Engineer: A tryptophan sits among charged residues at this site on At3g15140, an uncharacterized exonuclease domain-containing protein from Arabidopsis thaliana. The binder is a nanobody.

The target sequence is: MASAFSAFRVSLSRISPFRDTRFSYPATLALAHTKRIMCNSSHSVSPSPSPSDFSSSSSSSSSSPSTFSLMETSENARWRPMCLYYTHGKCTKMDDPAHLEIFNHDCSKELRVAAADLERKKSQEFNFFLVIDLEGKVEILEFPILIVDAKTMEVVDLFHRFVRPTKMSEQAINKYIEGKYGELGVDRVWHDTAIPFKQVVEEFEVWLAEHDLWDKDTDWGLNDAAFVTCGNWDIKTKIPEQCVVSNINLPPYFMEWINLKDVYLNFYGREARGMVSMMRQCGIKLMGSHHLGIDDTKNITRVVQRMLSEGAVLKLTARRSKSNMRNVEFLFKNRIK

The starting design is: QVQLVESGGGLVQAGGSLRLSCAASGNTFSDYTMAWFRRAPGKEREFVAAISASGGETFYTDSVKGRFTISRDHAKNTVSLQMNSLRPEDTAVYYCAAEWHSKAVIMPSEWEYWGQGTRVTVSA

Modelled complex:
Amino acid sequence: MASAFSAFRVSLSRISPFRDTRFSYPATLALAHTKRIMCNSSHSVSPSPSPSDFSSSSSSSSSSPSTFSLMETSENARWRPMCLYYTHGKCTKMDDPAHLEIFNHDCSKELRVAAADLERKKSQEFNFFLVIDLEGKVEILEFPILIVDAKTMEVVDLFHRFVRPTKMSEQAINKYIEGKYGELGVDRVWHDTAIPFKQVVEEFEVWLAEHDLWDKDTDWGLNDAAFVTCGNWDIKTKIPEQCVVSNINLPPYFMEWINLKDVYLNFYGREARGMVSMMRQCGIKLMGSHHLGIDDTKNITRVVQRMLSEGAVLKLTARRSKSNMRNVEFLFKNRIK
Amino acid sequence: QVQLVESGGGLVQAGGSLRLSCAASGNTFSDYTMAWFRRAPGKEREFVAAISASGGETFYTDSVKGRFTISRDHAKNTVSLQMNSLRPEDTAVYYCAAEWHSKAVIMPSEWEYWGQGTRVTVSA
Repeated sequence: MASAFSAFRVSLSRISPFRDTRFSYPATLALAHTKRIMCNSSHSVSPSPSPSDFSSSSSSSSSSPSTFSLMETSENARWRPMCLYYTHGKCTKMDDPAHLEIFNHDCSKELRVAAADLERKKSQEFNFFLVIDLEGKVEILEFPILIVDAKTMEVVDLFHRFVRPTKMSEQAINKYIEGKYGELGVDRVWHDTAIPFKQVVEEFEVWLAEHDLWDKDTDWGLNDAAFVTCGNWDIKTKIPEQCVVSNINLPPYFMEWINLKDVYLNFYGREARGMVSMMRQCGIKLMGSHHLGIDDTKNITRVVQRMLSEGAVLKLTARRSKSNMRNVEFLFKNRIK
Repeated sequence: QVQLVESGGGLVQAGGSLRLSCAASGNTFSDYTMAWFRRAPGKEREFVAAISASGGETFYTDSVKGRFTISRDHAKNTVSLQMNSLRPEDTAVYYCAAEWHSKAVIMPSEWEYWGQGTRVTVSA
């Protein structure tokens, strides 16, 4: 039985250092140092020749529209699990060819963009989209994020952490992790790497600052970027609940987001109530493990890329009130109910 | 993909009991969180109960705690709602829902698959 009487009834009364510092743009120098955090494949190959058109290999990704469809199928047939030590920035076997053959060390592998995919793309209000899909029921267990460049649609980087709960007993954790991840060696990575949510937030804020997406001088939201979720629950409800459990203030970058399902409804004029439905309606093959948040985040990113390539404009769908952050305003009249 | 078919609805007097069943067809039933929602006449769909994929965790809306029990049978690919001490306020169309993620979500917009519903009428 969980110890329901944890000592964490402490109020979330402090948001500690988001205070304004005068000129907050030293980040130009930091951005010069972030070139190594890009996903390798987005630089090492021509854009994937996706379905419509392109120039040569894919157009120019050594395939044609039908060859490009064949290449997507071929990539699905060759799917390899991501190395989860790599996704945490902790893989020590990046030079080992045998290891690289078994595990994918290229976060953009199934997310390549062909030149033809950009022909119908429209200007976006943000420079970047941060696609997020949390895992966990009682407490968060996995915190995965992919950055997508809104102009090129390419995956720029990822941030991925396993999260160690504080309210579940160790026995309950072990049982849940074995049941969720046990077929795989994923449970071992989880046990080796999972850290408390407060520490995940601290590491995430460093990573955001490295990308100039947010810093402590930013009062609200992200810098020229927006979170994209599949549904509202993750940011609307789960993040605040976890912040209470972890005795931290709700971070200011979680004050607004894009629910992809609502954009999808308005762009296509048809309802899709979840990731699997959106993918099926778009003809996108589901890949990876359905129980891994990073794999779901990659699948949601494929929907984002398809929608952008077809001319969708991704706009904020939800925003918290500055006067009462528990109050959420929905910005679309036509939304998934 | 998952298809859901509810059964077991009907007319019952206040204080009585009724057991709803939801049969899931297709593969991967064991990977889904399952829930019951209901829609009373003139109202929006509201959460009733949910059960985790493993069956080890259950959640109930306050108005049904102690009266309703959700359970699942992995061998038969079914989820059930035992409803005891029924009240006229429990009158609604009851819907089975399935959700891939392990989130305990009460908003209907966060659930991917839905059955067609089964009507429960509780007479005074």

How do they meet?

Analyst: Every structure and binding outcome here is computed rather than measured. That tryptophan is target W233, and the binder's CDR3 loop rests K103, V105 and E110 against it. Binder K103 also forms salt bridges with target D133 and D234, while binder E112 hydrogen-bonds to target V276 and S277.

Engineer: What does M107R in CDR3 do?

Analyst: Predicted binding is sharply reduced. The methionine has no steady target contact, and with arginine the nanobody cannot be placed reliably, so contacts offer no explanation. The starting design remains the running best.

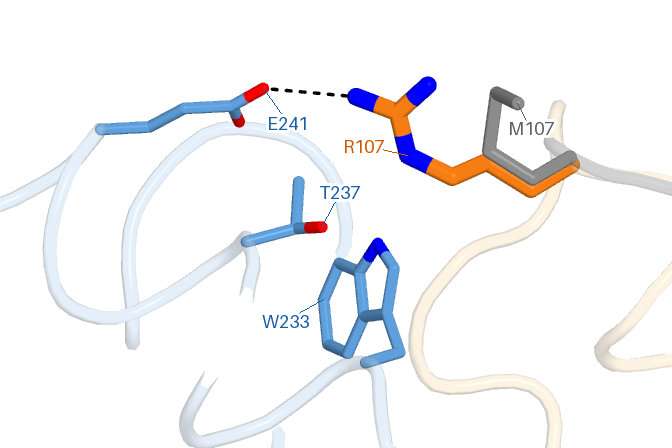
M107R is shown near target W233, T237 and E241, with the old side chain gray, the new one orange and target residues blue. The close-ups each come from a single predicted structure, whose polar contacts are dashed; the discussion ignores those that don't recur across predictions.

Engineer: And E112D, further along that loop?

Analyst: It is predicted to be very damaging. Binder E112 lies against target G274, V276 and S277, hydrogen-bonding to the backbone of V276 and S277 and to the serine side chain. The variant has no dependable pose. Aspartate keeps the charge but is a carbon shorter, so reach probably matters here.

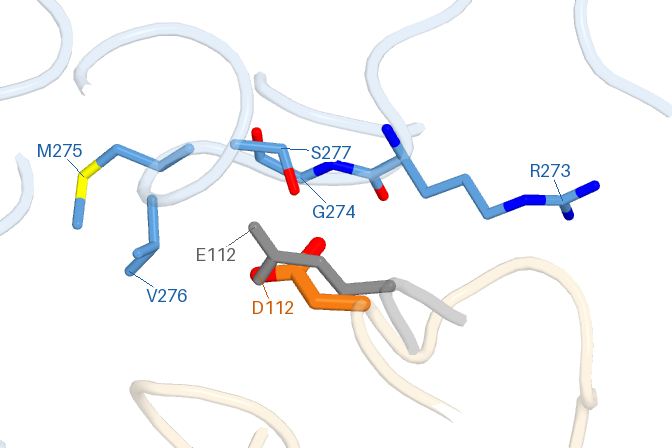
E112D is shown beside the target stretch from R273 to S277.

Engineer: How does M107E fare?

Analyst: Predicted affinity is higher, and this becomes the running best. Where methionine had no steady partner, glutamate just grazes target K236. Binder framework R45 also comes near target R273, a like charge. A preference for negative charge near K236 would fit both the glutamate and arginine results, though so light a contact is thin evidence.

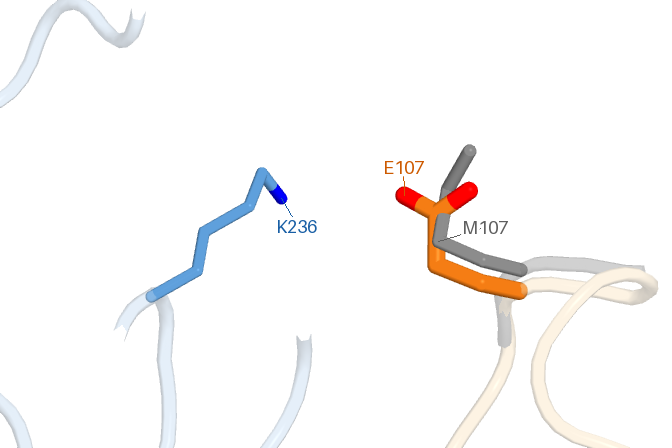
M107E is shown with target K236.

Engineer: What about D31Y in CDR1 with S102E in CDR3?

Analyst: Predicted binding is essentially unchanged, so neither is kept. Binder S102 only brushes target Y176, whereas glutamate hydrogen-bonds to it, lies against G136 and K137, and forms a salt bridge with K180, though close to the target's acidic E135. Tyrosine gives up binder D31's hydrogen bond to target H290 and scarcely reaches G179. The pose shifts, separating binder W100 from target H290 and binder H101 from target D296. Gains and losses may cancel.

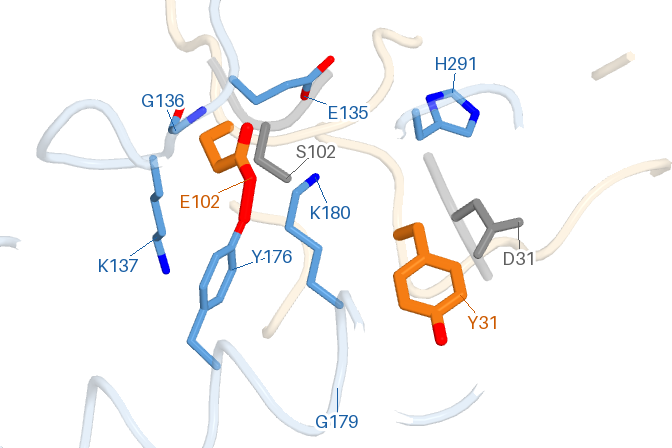
S102E and D31Y are shown with target E135, K137, Y176, G179 and K180.

Engineer: Suppose N27F in CDR1 is paired with S102D.

Analyst: The modelled interface improves, and both are carried forward. Aspartate replaces serine's faint contact with hydrogen bonds to target Y176 and the G136 backbone, plus a salt bridge to K180, again near E135. Binder position 27 has no steady contact before or after. As the pose shifts, binder E44 pairs with target K337, and the same W100 and H101 contacts are lost. Aspartate is a plausible contributor, but its effect is not isolated.

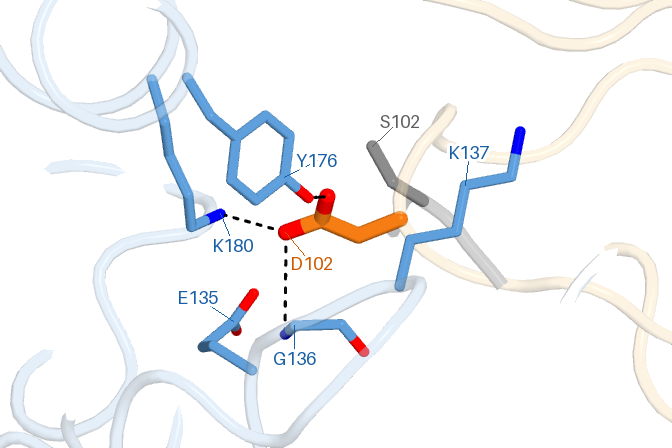
S102D is shown among target E135, G136, K137, Y176 and K180.

Engineer: What happens with K103F and V105F in CDR3?

Analyst: The pair is predicted to be tolerated, with no clear gain, and the running best stands. In that design, binder K103 and V105 simply lean on target W233. Both phenylalanines do too, and F103 extends to target L134 through K137 and to K238. The pose moves, adding CDR1 hydrogen bonds but losing binder E44's salt bridge, which may offset the broader packing.

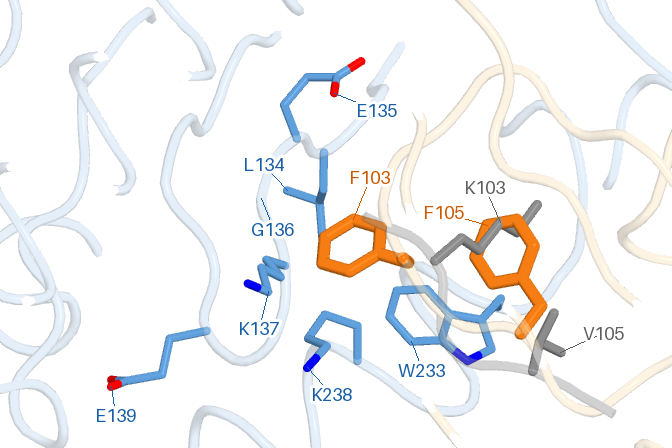
K103F and V105F are shown with target L134 through K137, W233 and K238.

Engineer: And E57M in CDR2?

Analyst: Predicted affinity is about the same, so glutamate stays. The side chain trades contact with target F8 for A4. In the shifted pose, more of the binder touches the target's N-terminus, but binder D102 leaves target G136 and binder K103 leaves target W233. The exchange seems to bring no net benefit.

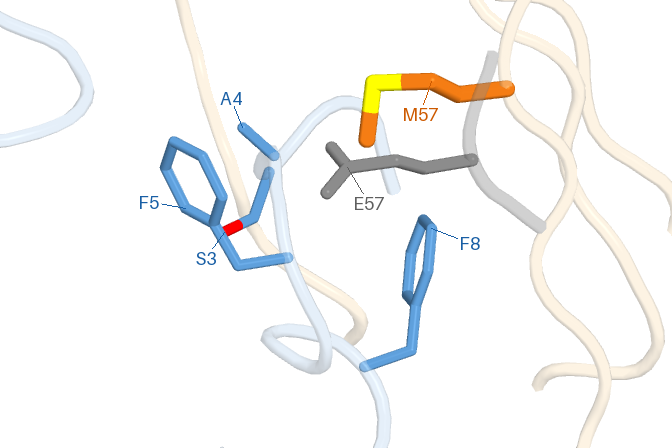
E57M is shown near target S3, A4, F5 and F8.

Engineer: How about V105S with E112Y?

Analyst: This variant is predicted to bind far worse and is set aside. Binder V105 touched target W233 and binder E112 hydrogen-bonded to the target V276 backbone, but no trustworthy pose remains. Serine offers less packing surface, and tyrosine replaces a carboxylate with a bulky ring. E112D makes position 112 the likelier cause, although either substitution could contribute.

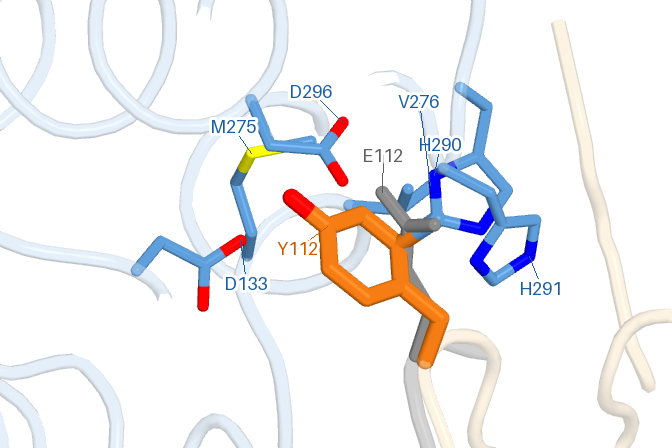
E112Y is shown with target M275, V276, H290, H291 and D296.

Engineer: What do A53R in CDR2 and V105T do?

Analyst: Together they are predicted to be advantageous, giving a new running best. Alanine had no steady contact, while the longer arginine reaches target H291 and hydrogen-bonds to it, despite the like charge of target K180 nearby. Threonine, branched like valine, stays against target W233. The pose shifts so that binder G26 bonds to target R280 and binder D31 to target H290 and H291, while binder E44 loses its salt bridge. The credit cannot be divided between the substitutions.

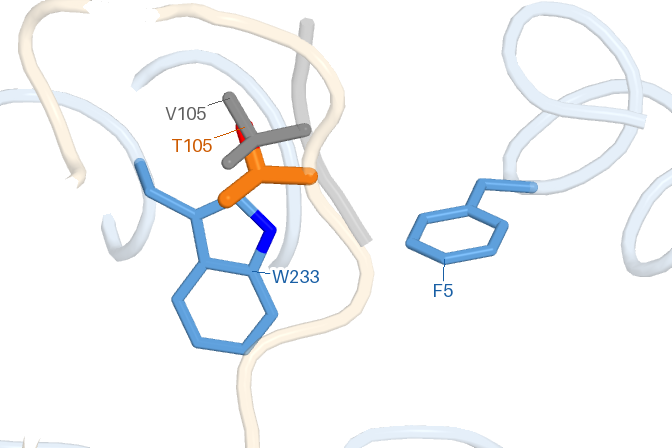
V105T is shown with target F5 and W233.

Engineer: Take H101Q, K103F and T105W together, all in CDR3.

Analyst: Predicted affinity is lower, and none is kept. Glutamine retains histidine's hydrogen bond to target D133 but not its packing there. Both new rings touch target W233, as their predecessors did, and F103 adds target G136, K137 and K238. K103F was tolerated in another pairing, which points tentatively to the other substitutions, but the contacts do not clearly explain the drop.

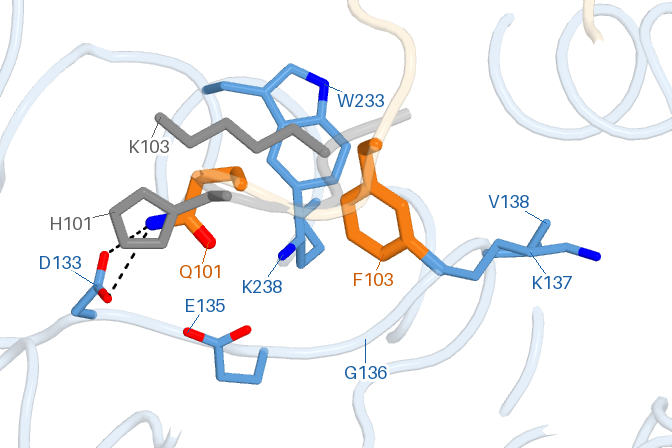
K103F and H101Q are shown with target D133, G136, K137, W233 and K238.

Engineer: What of G26W in CDR1, with A104H and E110Y in CDR3?

Analyst: The modelled interface deteriorates severely, so the running best holds. Beforehand, binder G26 bonds through its backbone to target R280, binder A104 touches target K137, and binder E110 hydrogen-bonds to the backbone of target N232 and W233. Afterwards, the placement is too uncertain to read. Tyrosine probably cannot reproduce glutamate's hold on that backbone, but the other substitutions may also hurt.

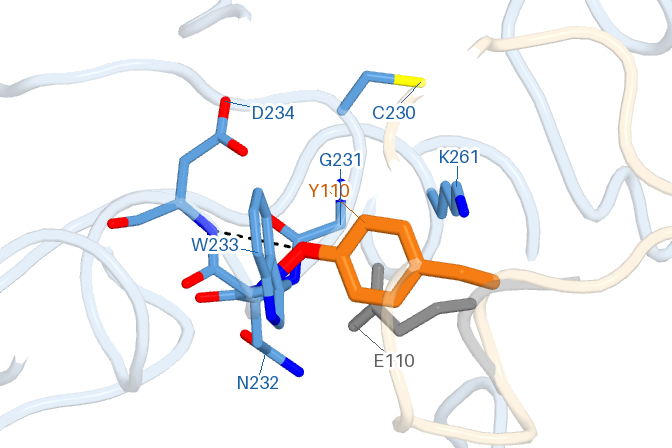
E110Y is shown beside target C230 through D234 and K261.

Engineer: And H101K, A104F and I106G in CDR3?

Analyst: Predicted binding is improved, and all three join the running best. Histidine contacted target D133, whereas lysine forms salt bridges with target D133 and D234, hydrogen-bonds to the L134 backbone and lies along W233. A long, positively charged side chain plausibly suits this acidic patch. Phenylalanine keeps alanine's contact with target K137, and binder position 106 has no steady partner either way. The pose also shifts, so lysine cannot take sole credit.

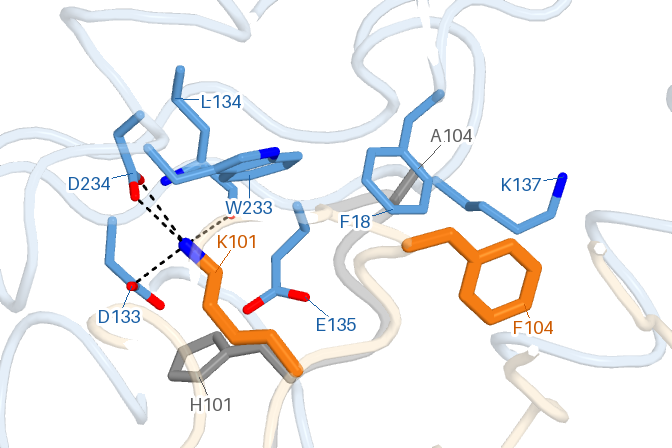
H101K and A104F are shown with target D133, L134, K137, W233 and D234.

Engineer: What follows from D31M with E110Q?

Analyst: Predicted affinity is much lower, and both are dropped. Methionine stays against target H290 and H291 but loses aspartate's side-chain hydrogen bonds. Glutamine still touches target W233, yet lacks glutamate's bonds to the N232 and W233 backbone. In the altered pose, binder K101 also loses target D234 and W233. Backbone amides generally favor a charged acceptor, which would fit both E110Q and E110Y, though neither appears alone.

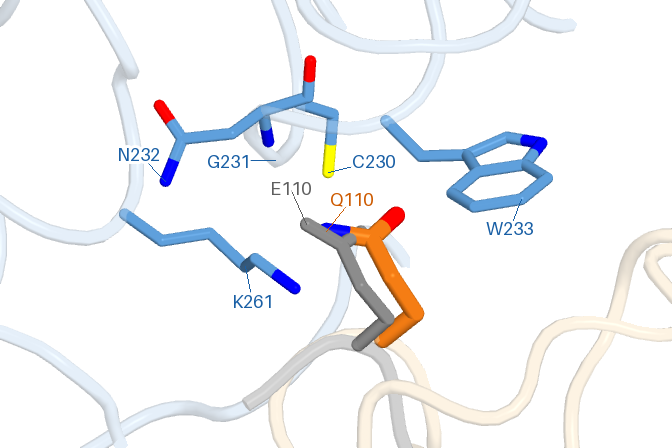
E110Q is shown with target G231, N232, W233 and K261.

Engineer: How do F104Q, T105I and S109W in CDR3 compare?

Analyst: They are predicted to be highly damaging and are not adopted. Glutamine keeps contact with target K137 and adds a bond to the V138 backbone, while isoleucine keeps target W233 and adds T237. Tryptophan touches target I336 and K337 as serine did, but that position's backbone bond to target K261 disappears. Binder P108 and W111 also lose their backbone bonds to target R273 as the pose shifts. The added bulk may displace the loop.

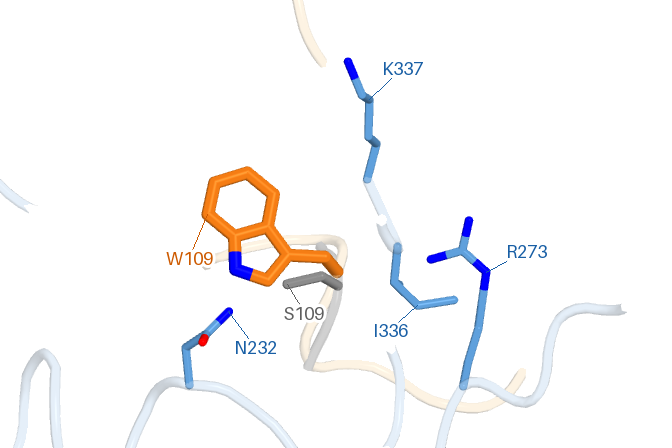
S109W is shown with target N232, R273, I336 and K337.

Engineer: Which design ranks highest overall?

Analyst: The one carrying N27F, A53R, H101K, S102D, A104F, V105T, I106G and M107E. It is predicted to bind far better than the start, with a confidently modelled interface.

Its sequence is: QVQLVESGGGLVQAGGSLRLSCAASGFTFSDYTMAWFRRAPGKEREFVAAISRSGGETFYTDSVKGRFTISRDHAKNTVSLQMNSLRPEDTAVYYCAAEWKDKFTGEPSEWEYWGQGTRVTVSA

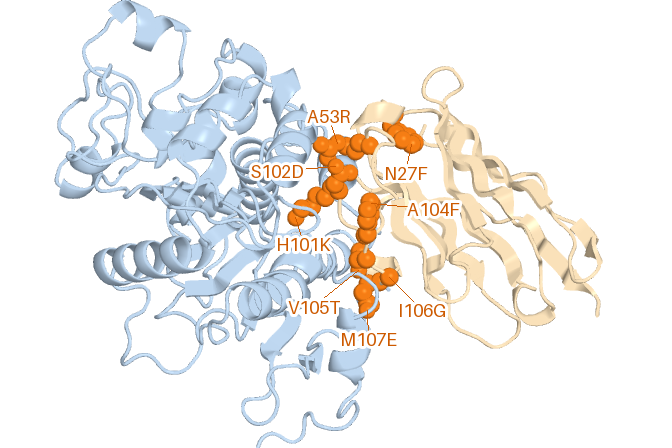
The whole complex is shown with the target pale blue, the binder pale orange and side chains that differ from the start as orange spheres.

Engineer: What does this target want from a binder?

Analyst: The predictions favor an interface carried by CDR3, with glutamates at binder 110 and 112 holding the target backbone at N232 and W233 and at V276 and S277, respectively. The favored design has lysine at 101 facing target D133 and D234, K103 and a compact T105 against target W233, and W100 against target M275, V276, L286 and H291. Binder D31 and R53 add support around target H291. Acidic residues at binder 102 and 107 accompany predicted gains, though neither is a steady contact in the final complex.

The predictions disfavor arginine at 107 and a shorter acid at 112. With less certainty, because the substitutions come in groups, they also argue against removing the charge at 110 or 112 and against bulk at 109, where the binder's backbone bonds to target K261 and its neighbors hold R273. Extra aromatic rings at binder 103 and 105 bring no predicted advantage.